A tryptophan in a loop of this bacterial DUF4440 domain-containing protein was the landmark of the site where an antibody Fv was modelled. VH gathered around its ring, while VL lay against a helix and a strand. Every structure and binding outcome here came from computation, not measurement.

Target: MSIDPPPSIASASANLQRTAEAFFDEFDRAFATFDGAVVAARYAAPYLAVRSDGSSECFVTNDAIATYFHRLLDDYRQQGCRTCRHQDLRVVEAGSAAAFATVTWRLLDDDGWSVHTWRESYNLLLSNGRFRACASVSHSR

Starting Fv: VH: EVQLEESGPELVKPGASVKISCKASGYSSTRYQINWLRQKPGQGLEWIGWVRSSGTVYNEKFKDKATLTADTSSSIVYMHLSSLTSDDNAVYFCTRQEEDYDVTYWGEGTLLTVSS VL: DILMTQTPLSLPVSLGDQASISCRSSQSLIPFHIPNYIEWYLQKPGQSPTLLIYKTSNRASGVPDRFSGSGSGTDFTLKISRVEAEDLGVYYCFQKGYGQYTFGAGTKLEVK

Predicted starting complex, target first:
Amino acid sequence: MSIDPPPSIASASANLQRTAEAFFDEFDRAFATFDGAVVAARYAAPYLAVRSDGSSECFVTNDAIATYFHRLLDDYRQQGCRTCRHQDLRVVEAGSAAAFATVTWRLLDDDGWSVHTWRESYNLLLSNGRFRACASVSHSR
Amino acid sequence: EVQLEESGPELVKPGASVKISCKASGYSSTRYQINWLRQKPGQGLEWIGWVRSSGTVYNEKFKDKATLTADTSSSIVYMHLSSLTSDDNAVYFCTRQEEDYDVTYWGEGTLLTVSS
Amino acid sequence: DILMTQTPLSLPVSLGDQASISCRSSQSLIPFHIPNYIEWYLQKPGQSPTLLIYKTSNRASGVPDRFSGSGSGTDFTLKISRVEAEDLGVYYCFQKGYGQYTFGAGTKLEVK
């Protein structure tokens, strides 16, 4: 007599890895719009941003996240940035509905030259089959 | 290590033109930007412009004085300076930036003397 | 346009003294997550400039640890803990972000 087990841990793990990959692919596309509201939709309020100098800011509404990214994207554009690419994705599962993810971001100009490159870690939350970020930490090196 | 070899010193008459070259060697990347700068005697550094494979960007001050070109097959970049006067007496430097590095490499400079 | 204002323009010292050179940008170079770093160069007479500091605080290869850079936003500082004769020359700060390449006017470090 067997009772059908819940979905296996291996199956859930593969699903979270692919879901994280999709999140960052979607983030690259959202970034390229240079629209703070489109980028903010990748996040779930409340969102804690920790900067490389150790300062932090918490955004309690999606509108606050959107306002933050409007300002950030304007600054990036003034520095010559036109798109971004992620690379070297590392995912650590934190149960069935959360993950820690770390990527290297490259902000790119019109010629594909790096304007800025850094490593960033995220707390990702699963909701309706999709990840959204609720925290981030920019690495100091 | 990246090294930049500029063409040798130039002595020219007023009204003449000159073409200065900058050849890179020892680099690890084929994606690069070459900048040109000048330094008049006893003065600071002025940026003239840069060249990439995609095109050139000029300091507005130098748009009618300098023309930058690149020979991508040989990794040589040229700066053509026209209608020279004694105001153009300077050492002209090329510098190289590579996409993946946060460091700029400098040539030794090309002395330009415009005399009658 | 981003202007880089160096002070002082001339800095007489006795050998062994500490020296401090300031560089101020006309607008912030670190608006959010992305610092727009500055570099420090030393130019000795008859030579091309040589890199001392990149990314505001990192010493270039072969640069003695008596050189240190610091700063953020609009204010940047180069310090030399004990000036030696080989340190004499003209120091330039430099920024290369915002699509503009801008040097300070230079600070001449010279013996009193």

Numbering runs sequentially along each chain. Antibody residues are marked VH or VL, and unmarked residues belong to the target. At the outset, VH Q33, VH R52 and VH E99 surrounded the tryptophan, W113, and CDR-L1 reached from Y68 to H116. Each trial mutated the parent sequence, the best design up to that point.

## Trial 1: VL 98

VL Y98→D reduced predicted binding. The CDR-L3 tyrosine had rested against Q79, a contact that a short carboxylate might reproduce poorly. The mutant could not be placed reliably, however, so this explanation remained tentative.

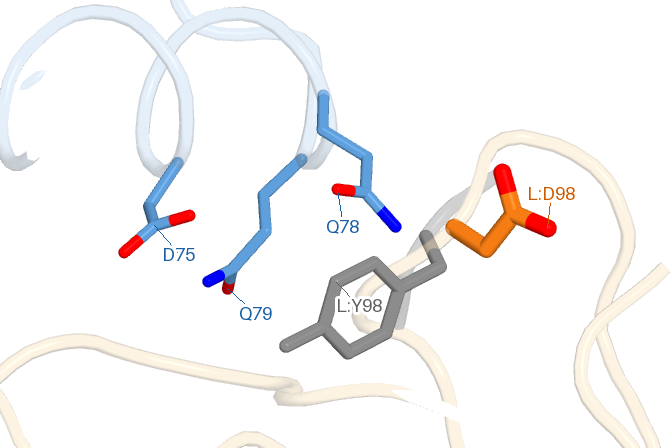
VL Y98→D is shown with the old side chain gray, the new one orange, and target D75, Q78 and Q79 blue. The close-ups each come from a single predicted structure, whose polar contacts are dashed; the discussion ignores those that don't recur across predictions.

## Trial 2: VH 99 and VL 34

With VH E99→D + VL I34→A, the Fv was far more likely to bind, by the model, and became the parent sequence. The shorter acid exchanged packing against W113 for a backbone hydrogen bond to S114. Alanine kept isoleucine's contacts with Y76 and H116, adding W118 and a backbone hydrogen bond to Y76. Neighbouring VL H33 also reached Y76 and W118. Less bulk may have let CDR-L1 settle closer, but neither mutation was tested alone.

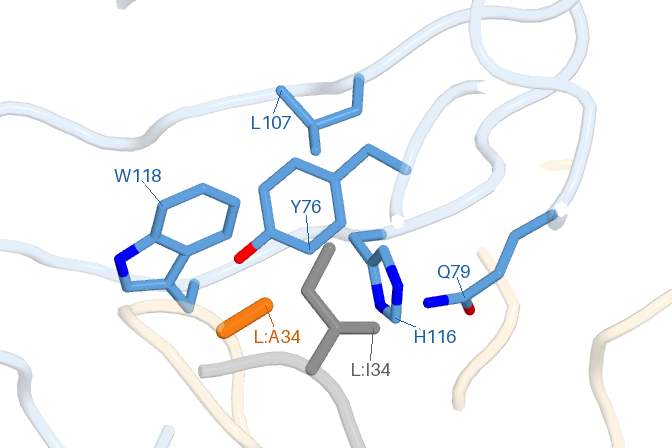
VL I34→A is shown among target Y76, H116 and W118.

## Trial 3: VL 31 and 33

Predicted binding was greatly reduced by VL P31→L + VL H33→R. Histidine had hydrogen-bonded to Y68 and E120. Arginine formed a salt bridge with E120 and bonded to Y47, but lost the helical residues Y68, L72 and Y76. Leucine, like proline before it, only grazed the target, although removing proline's constraint may have altered the loop.

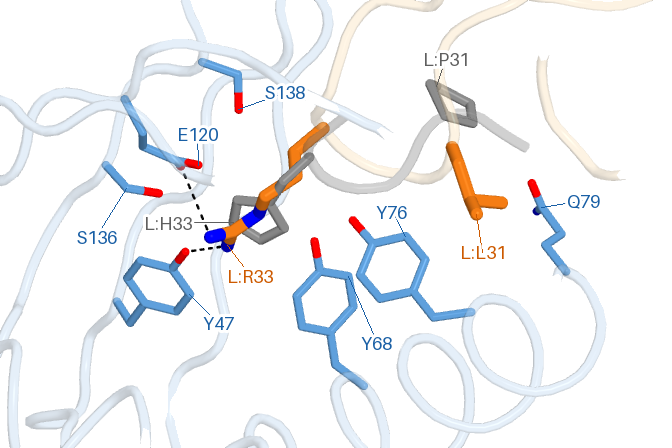
VL P31→L + VL H33→R appears with target Y47, Y68, Y76 and E120.

## Trial 4: VL 30 and 32

VL I30→R + VL F32→D made binding much less likely, by the model. Phenylalanine had lain along Y68, R71, L72 and D75. Aspartate paired with R51 and hydrogen-bonded to Y68, probably a poor return for that broad packing. The new arginine found no lasting partner, where isoleucine had brushed D75.

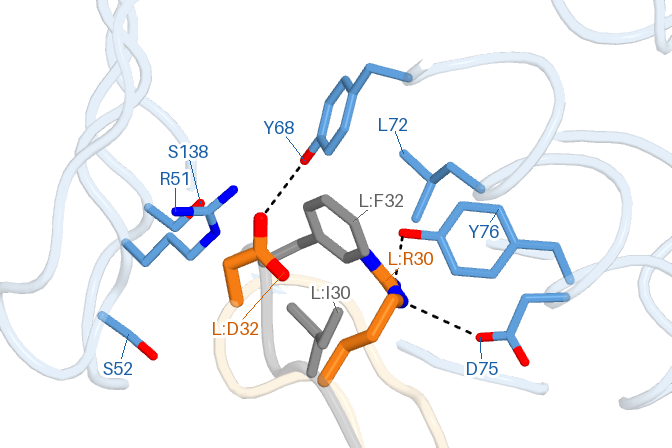
VL I30→R + VL F32→D is shown near target R51, Y68 and L72, with the old binder superimposed on the new pose.

## Trial 5: VL 33 and 97

The pair VL H33→R + VL G97→F reduced predicted binding. Arginine again paired with E120 while losing Y68 and Y76. Phenylalanine touched Q79, where glycine had made no stable contact, but adjacent VL Y98 lost its packing against D75. Either mutation could have been responsible.

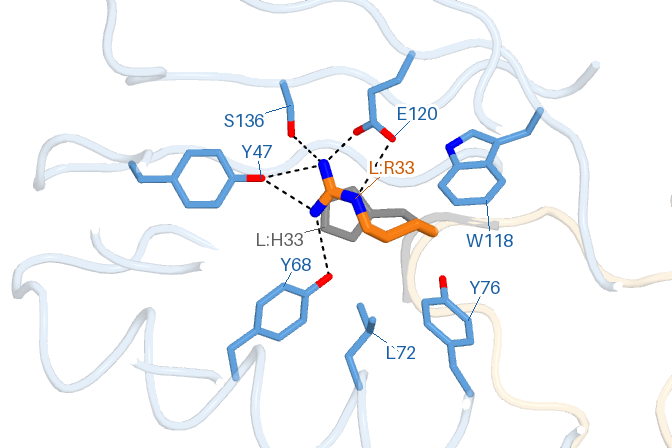
VL H33→R is drawn with target Y47, Y68, E120 and S136.

## Trial 6: VL 31 and 97

An Fv carrying VL P31→L + VL G97→F was less likely to bind, by the model. Leucine merely skimmed R51, and phenylalanine gained contact with H116. Meanwhile VL Y37 lost its packing against H116, and VL H33 lost L72 and Y76, suggesting that the added bulk displaced existing contacts.

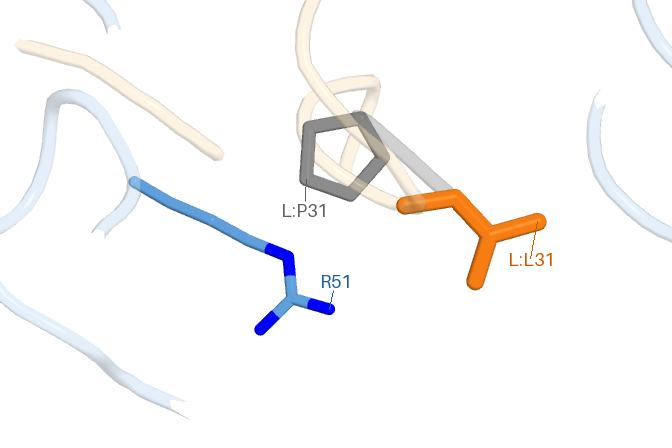
VL P31→L is shown beside target R51.

## Trial 7: VH 32 and VL 33

VH Y32→F + VL H33→R sharply reduced predicted binding. Either aromatic ring made only glancing contact with W113. Arginine once more gained the E120 salt bridge while giving up Y68 and Y76, and VL A34 lost its backbone bond to Y76. The contacts pointed toward a disturbed CDR-L1, without excluding a cost from the missing hydroxyl.

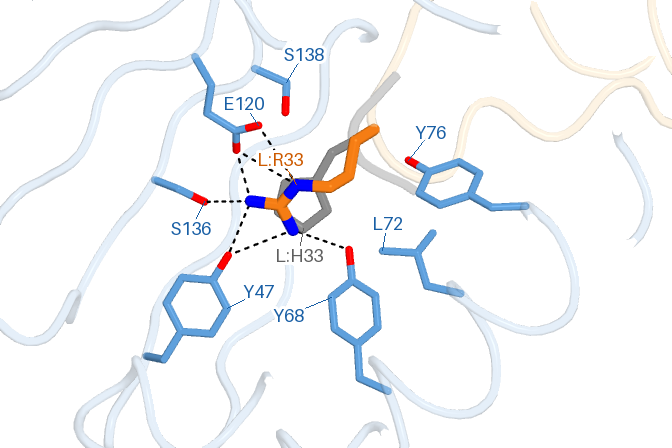
VL H33→R appears among target Y47, Y68, Y76 and E120.

## Trial 8: VH 100

Predicted binding improved with VH D100→G, which entered the parent sequence. The aspartate had lacked a steady partner, and glycine only brushed S114 and T117. Next door, however, VH D99 gained hydrogen bonds to the backbone and side chain of S114. Glycine's flexibility, or the removal of an adjacent negative charge, may have helped CDR-H3 position that acid.

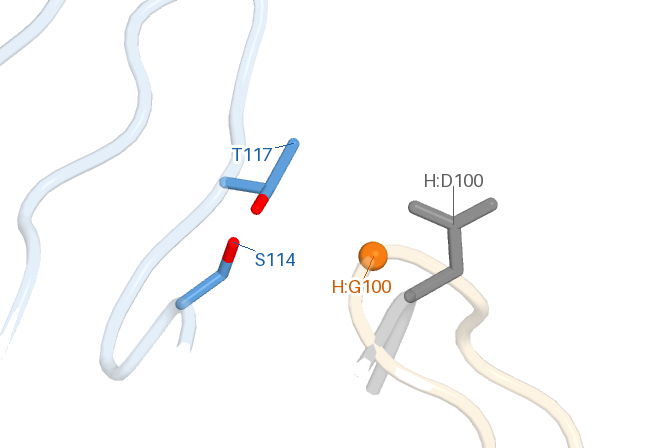
VH D100→G is shown with target S114 and T117.

## Trial 9: VL 33 and 37

VL H33→R + VL Y37→T improved predicted binding, and both mutations were carried forward. Arginine gave up histidine's contacts with Y68 but formed a salt bridge with E120 and hydrogen bonds to Y43, Y47 and S136. It lay against F69, L72 and W118, and this time the backbone bonds to Y76 and S138 both survived.

Threonine scarcely reached H116, whereas tyrosine had packed there and bonded to the T117 backbone. The smaller residue may have given the loop room to seat arginine. Neither mutation was isolated, though, and the earlier arginine variants had also lacked VH G100.

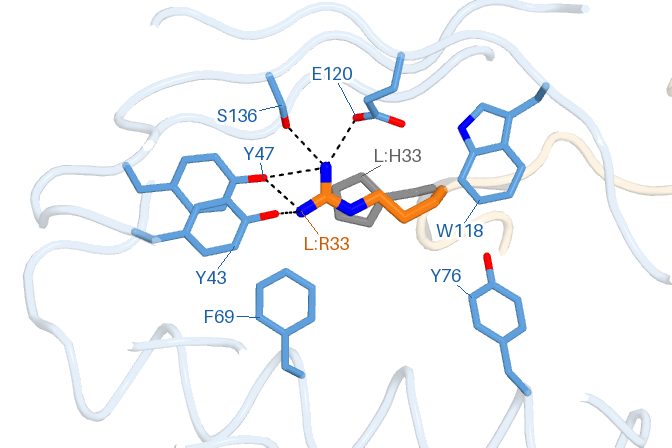
VL H33→R is drawn among target Y43, Y47, F69, W118, E120 and S136.

## Trial 10: VL 32

On its own, VL F32→D left the Fv less likely to bind, by the model. Aspartate engaged R51 and Y68 but surrendered phenylalanine's contacts with R71, L72 and D75, while VL R33 lost bonds to Y43, Y76 and S138. A salt bridge apparently could not replace an aromatic face against this helix.

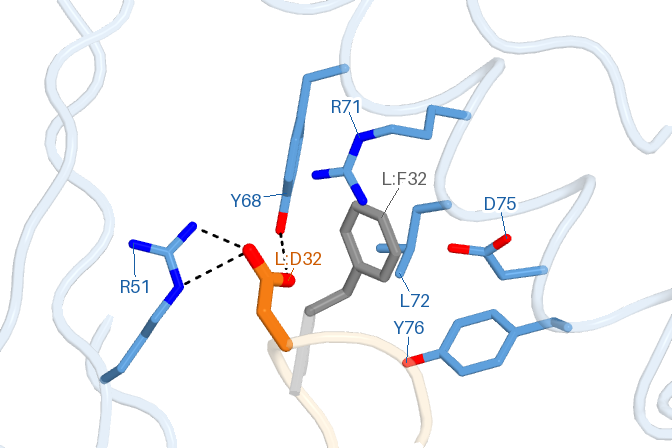
VL F32→D appears with target R51, Y68, R71, L72 and D75.

## Trial 11: VL 35

A large reduction in predicted binding followed VL P35→K. Proline had fitted against W118 and S140, whereas lysine made only slight contact with H116 and W118. Backbone bonds from VL F32 to Y68 and from VL R33 to Y76 also disappeared, suggesting that the rigid ring had supported the loop's shape.

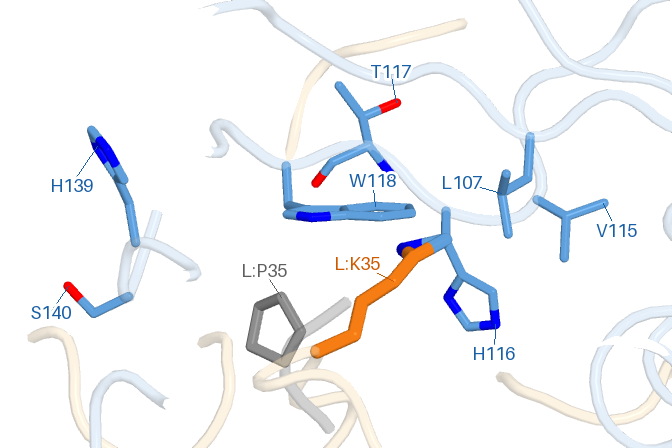
VL P35→K is shown near target H116, W118 and S140.

## Trial 12: VH 31

By the model, VH R31→D made the Fv far less likely to bind. The CDR-H1 arginine had hydrogen-bonded to the backbone of D111 and G112, while aspartate simply leaned on W113. A carboxylate cannot donate such bonds, and it may also have been repelled by the loop carrying D109 and D111.

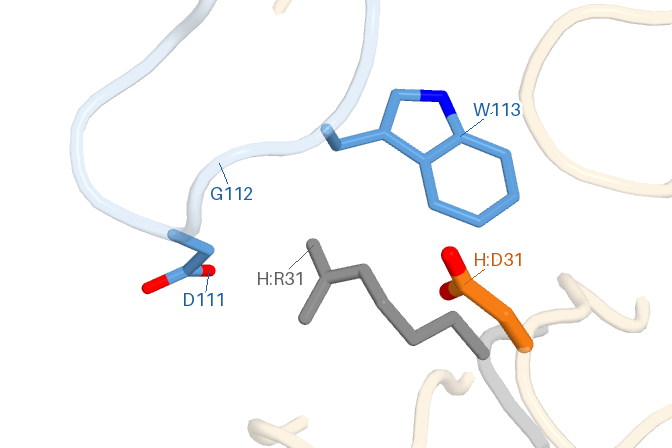
VH R31→D is drawn beside target D111, G112 and W113.

## Trial 13: VL 97

Tested singly, VL G97→F reduced predicted binding. The ring added contacts with Q79 and H116 that glycine had lacked, but VL R33 lost Y43 and the framework residue VL S72 lost D53. Accommodating phenylalanine may have shifted VL on the target.

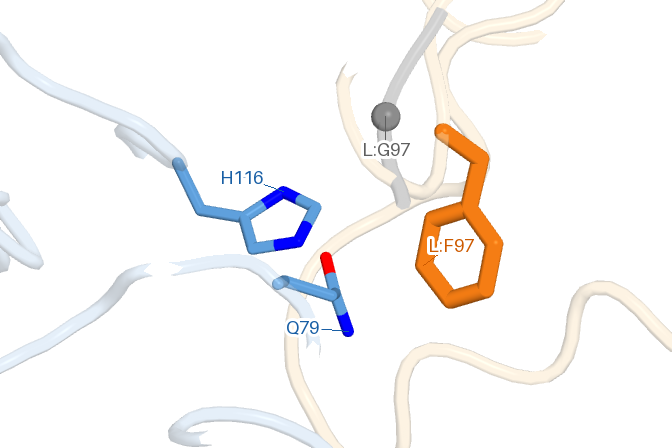
VL G97→F appears with target Q79 and H116.

## Trial 14: VH 33 and VL 32

Predicted binding was strongly reduced with VH Q33→I + VL F32→H. Isoleucine met W113 as glutamine had. Histidine kept L72 and touched Y76, but lost phenylalanine's contacts with Y68, R71 and D75. The smaller, more polar ring seemed the likelier cause, although the mutations were not separated.

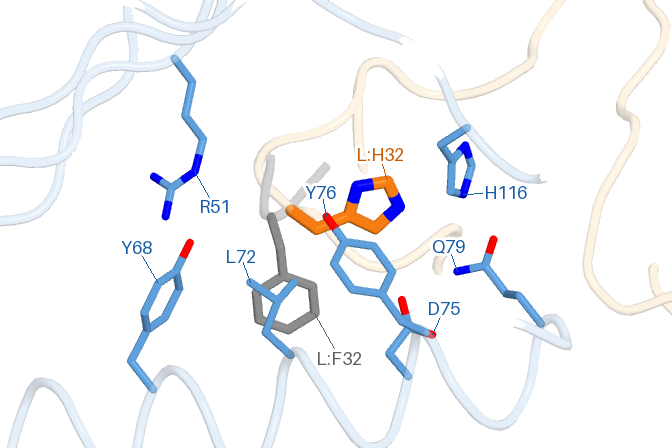
VL F32→H is shown among target Y68, L72, D75 and Y76.

## The resulting interface

The best design came from trial 9 and carried VH E99→D + VH D100→G + VL H33→R + VL I34→A + VL Y37→T. By the model, it was far more likely to bind than the starting Fv, and its interface was predicted with confidence.

Final Fv: VH: EVQLEESGPELVKPGASVKISCKASGYSSTRYQINWLRQKPGQGLEWIGWVRSSGTVYNEKFKDKATLTADTSSSIVYMHLSSLTSDDNAVYFCTRQEDGYDVTYWGEGTLLTVSS VL: DILMTQTPLSLPVSLGDQASISCRSSQSLIPFRAPNTIEWYLQKPGQSPTLLIYKTSNRASGVPDRFSGSGSGTDFTLKISRVEAEDLGVYYCFQKGYGQYTFGAGTKLEVK

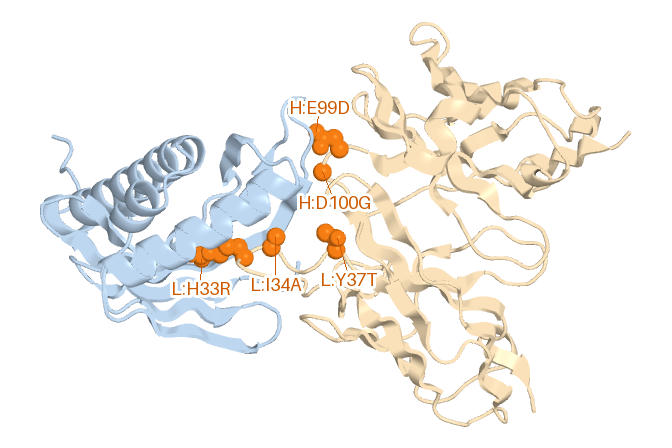
The whole complex is shown with the target pale blue, the Fv pale orange, and side chains that differ from the start as orange spheres.

In VH, the predictions favored positive charge and hydrogen-bond donors facing the acidic D109–D111 loop, supplied by VH R31, VH R52 and VH S54. VH Q33 helped enclose W113, and a short acid at VH 99, followed by glycine, engaged R106 and S114.

In VL, they favored phenylalanine at VL 32 against the helix, with a small residue at VL 34 and proline at VL 35 against W118. Tyrosine suited VL 98, beside Q79. Arginine at VL 33 reached E120 and nearby hydroxyls, but was favored only in the company of VL T37 and VH G100.

The predictions disfavored aspartate at VH 31, VL 32 or VL 98, lysine at VL 35, and a bulky ring at VL 97. New contacts tended not to pay when CDR-L1 lost its existing hold on the target.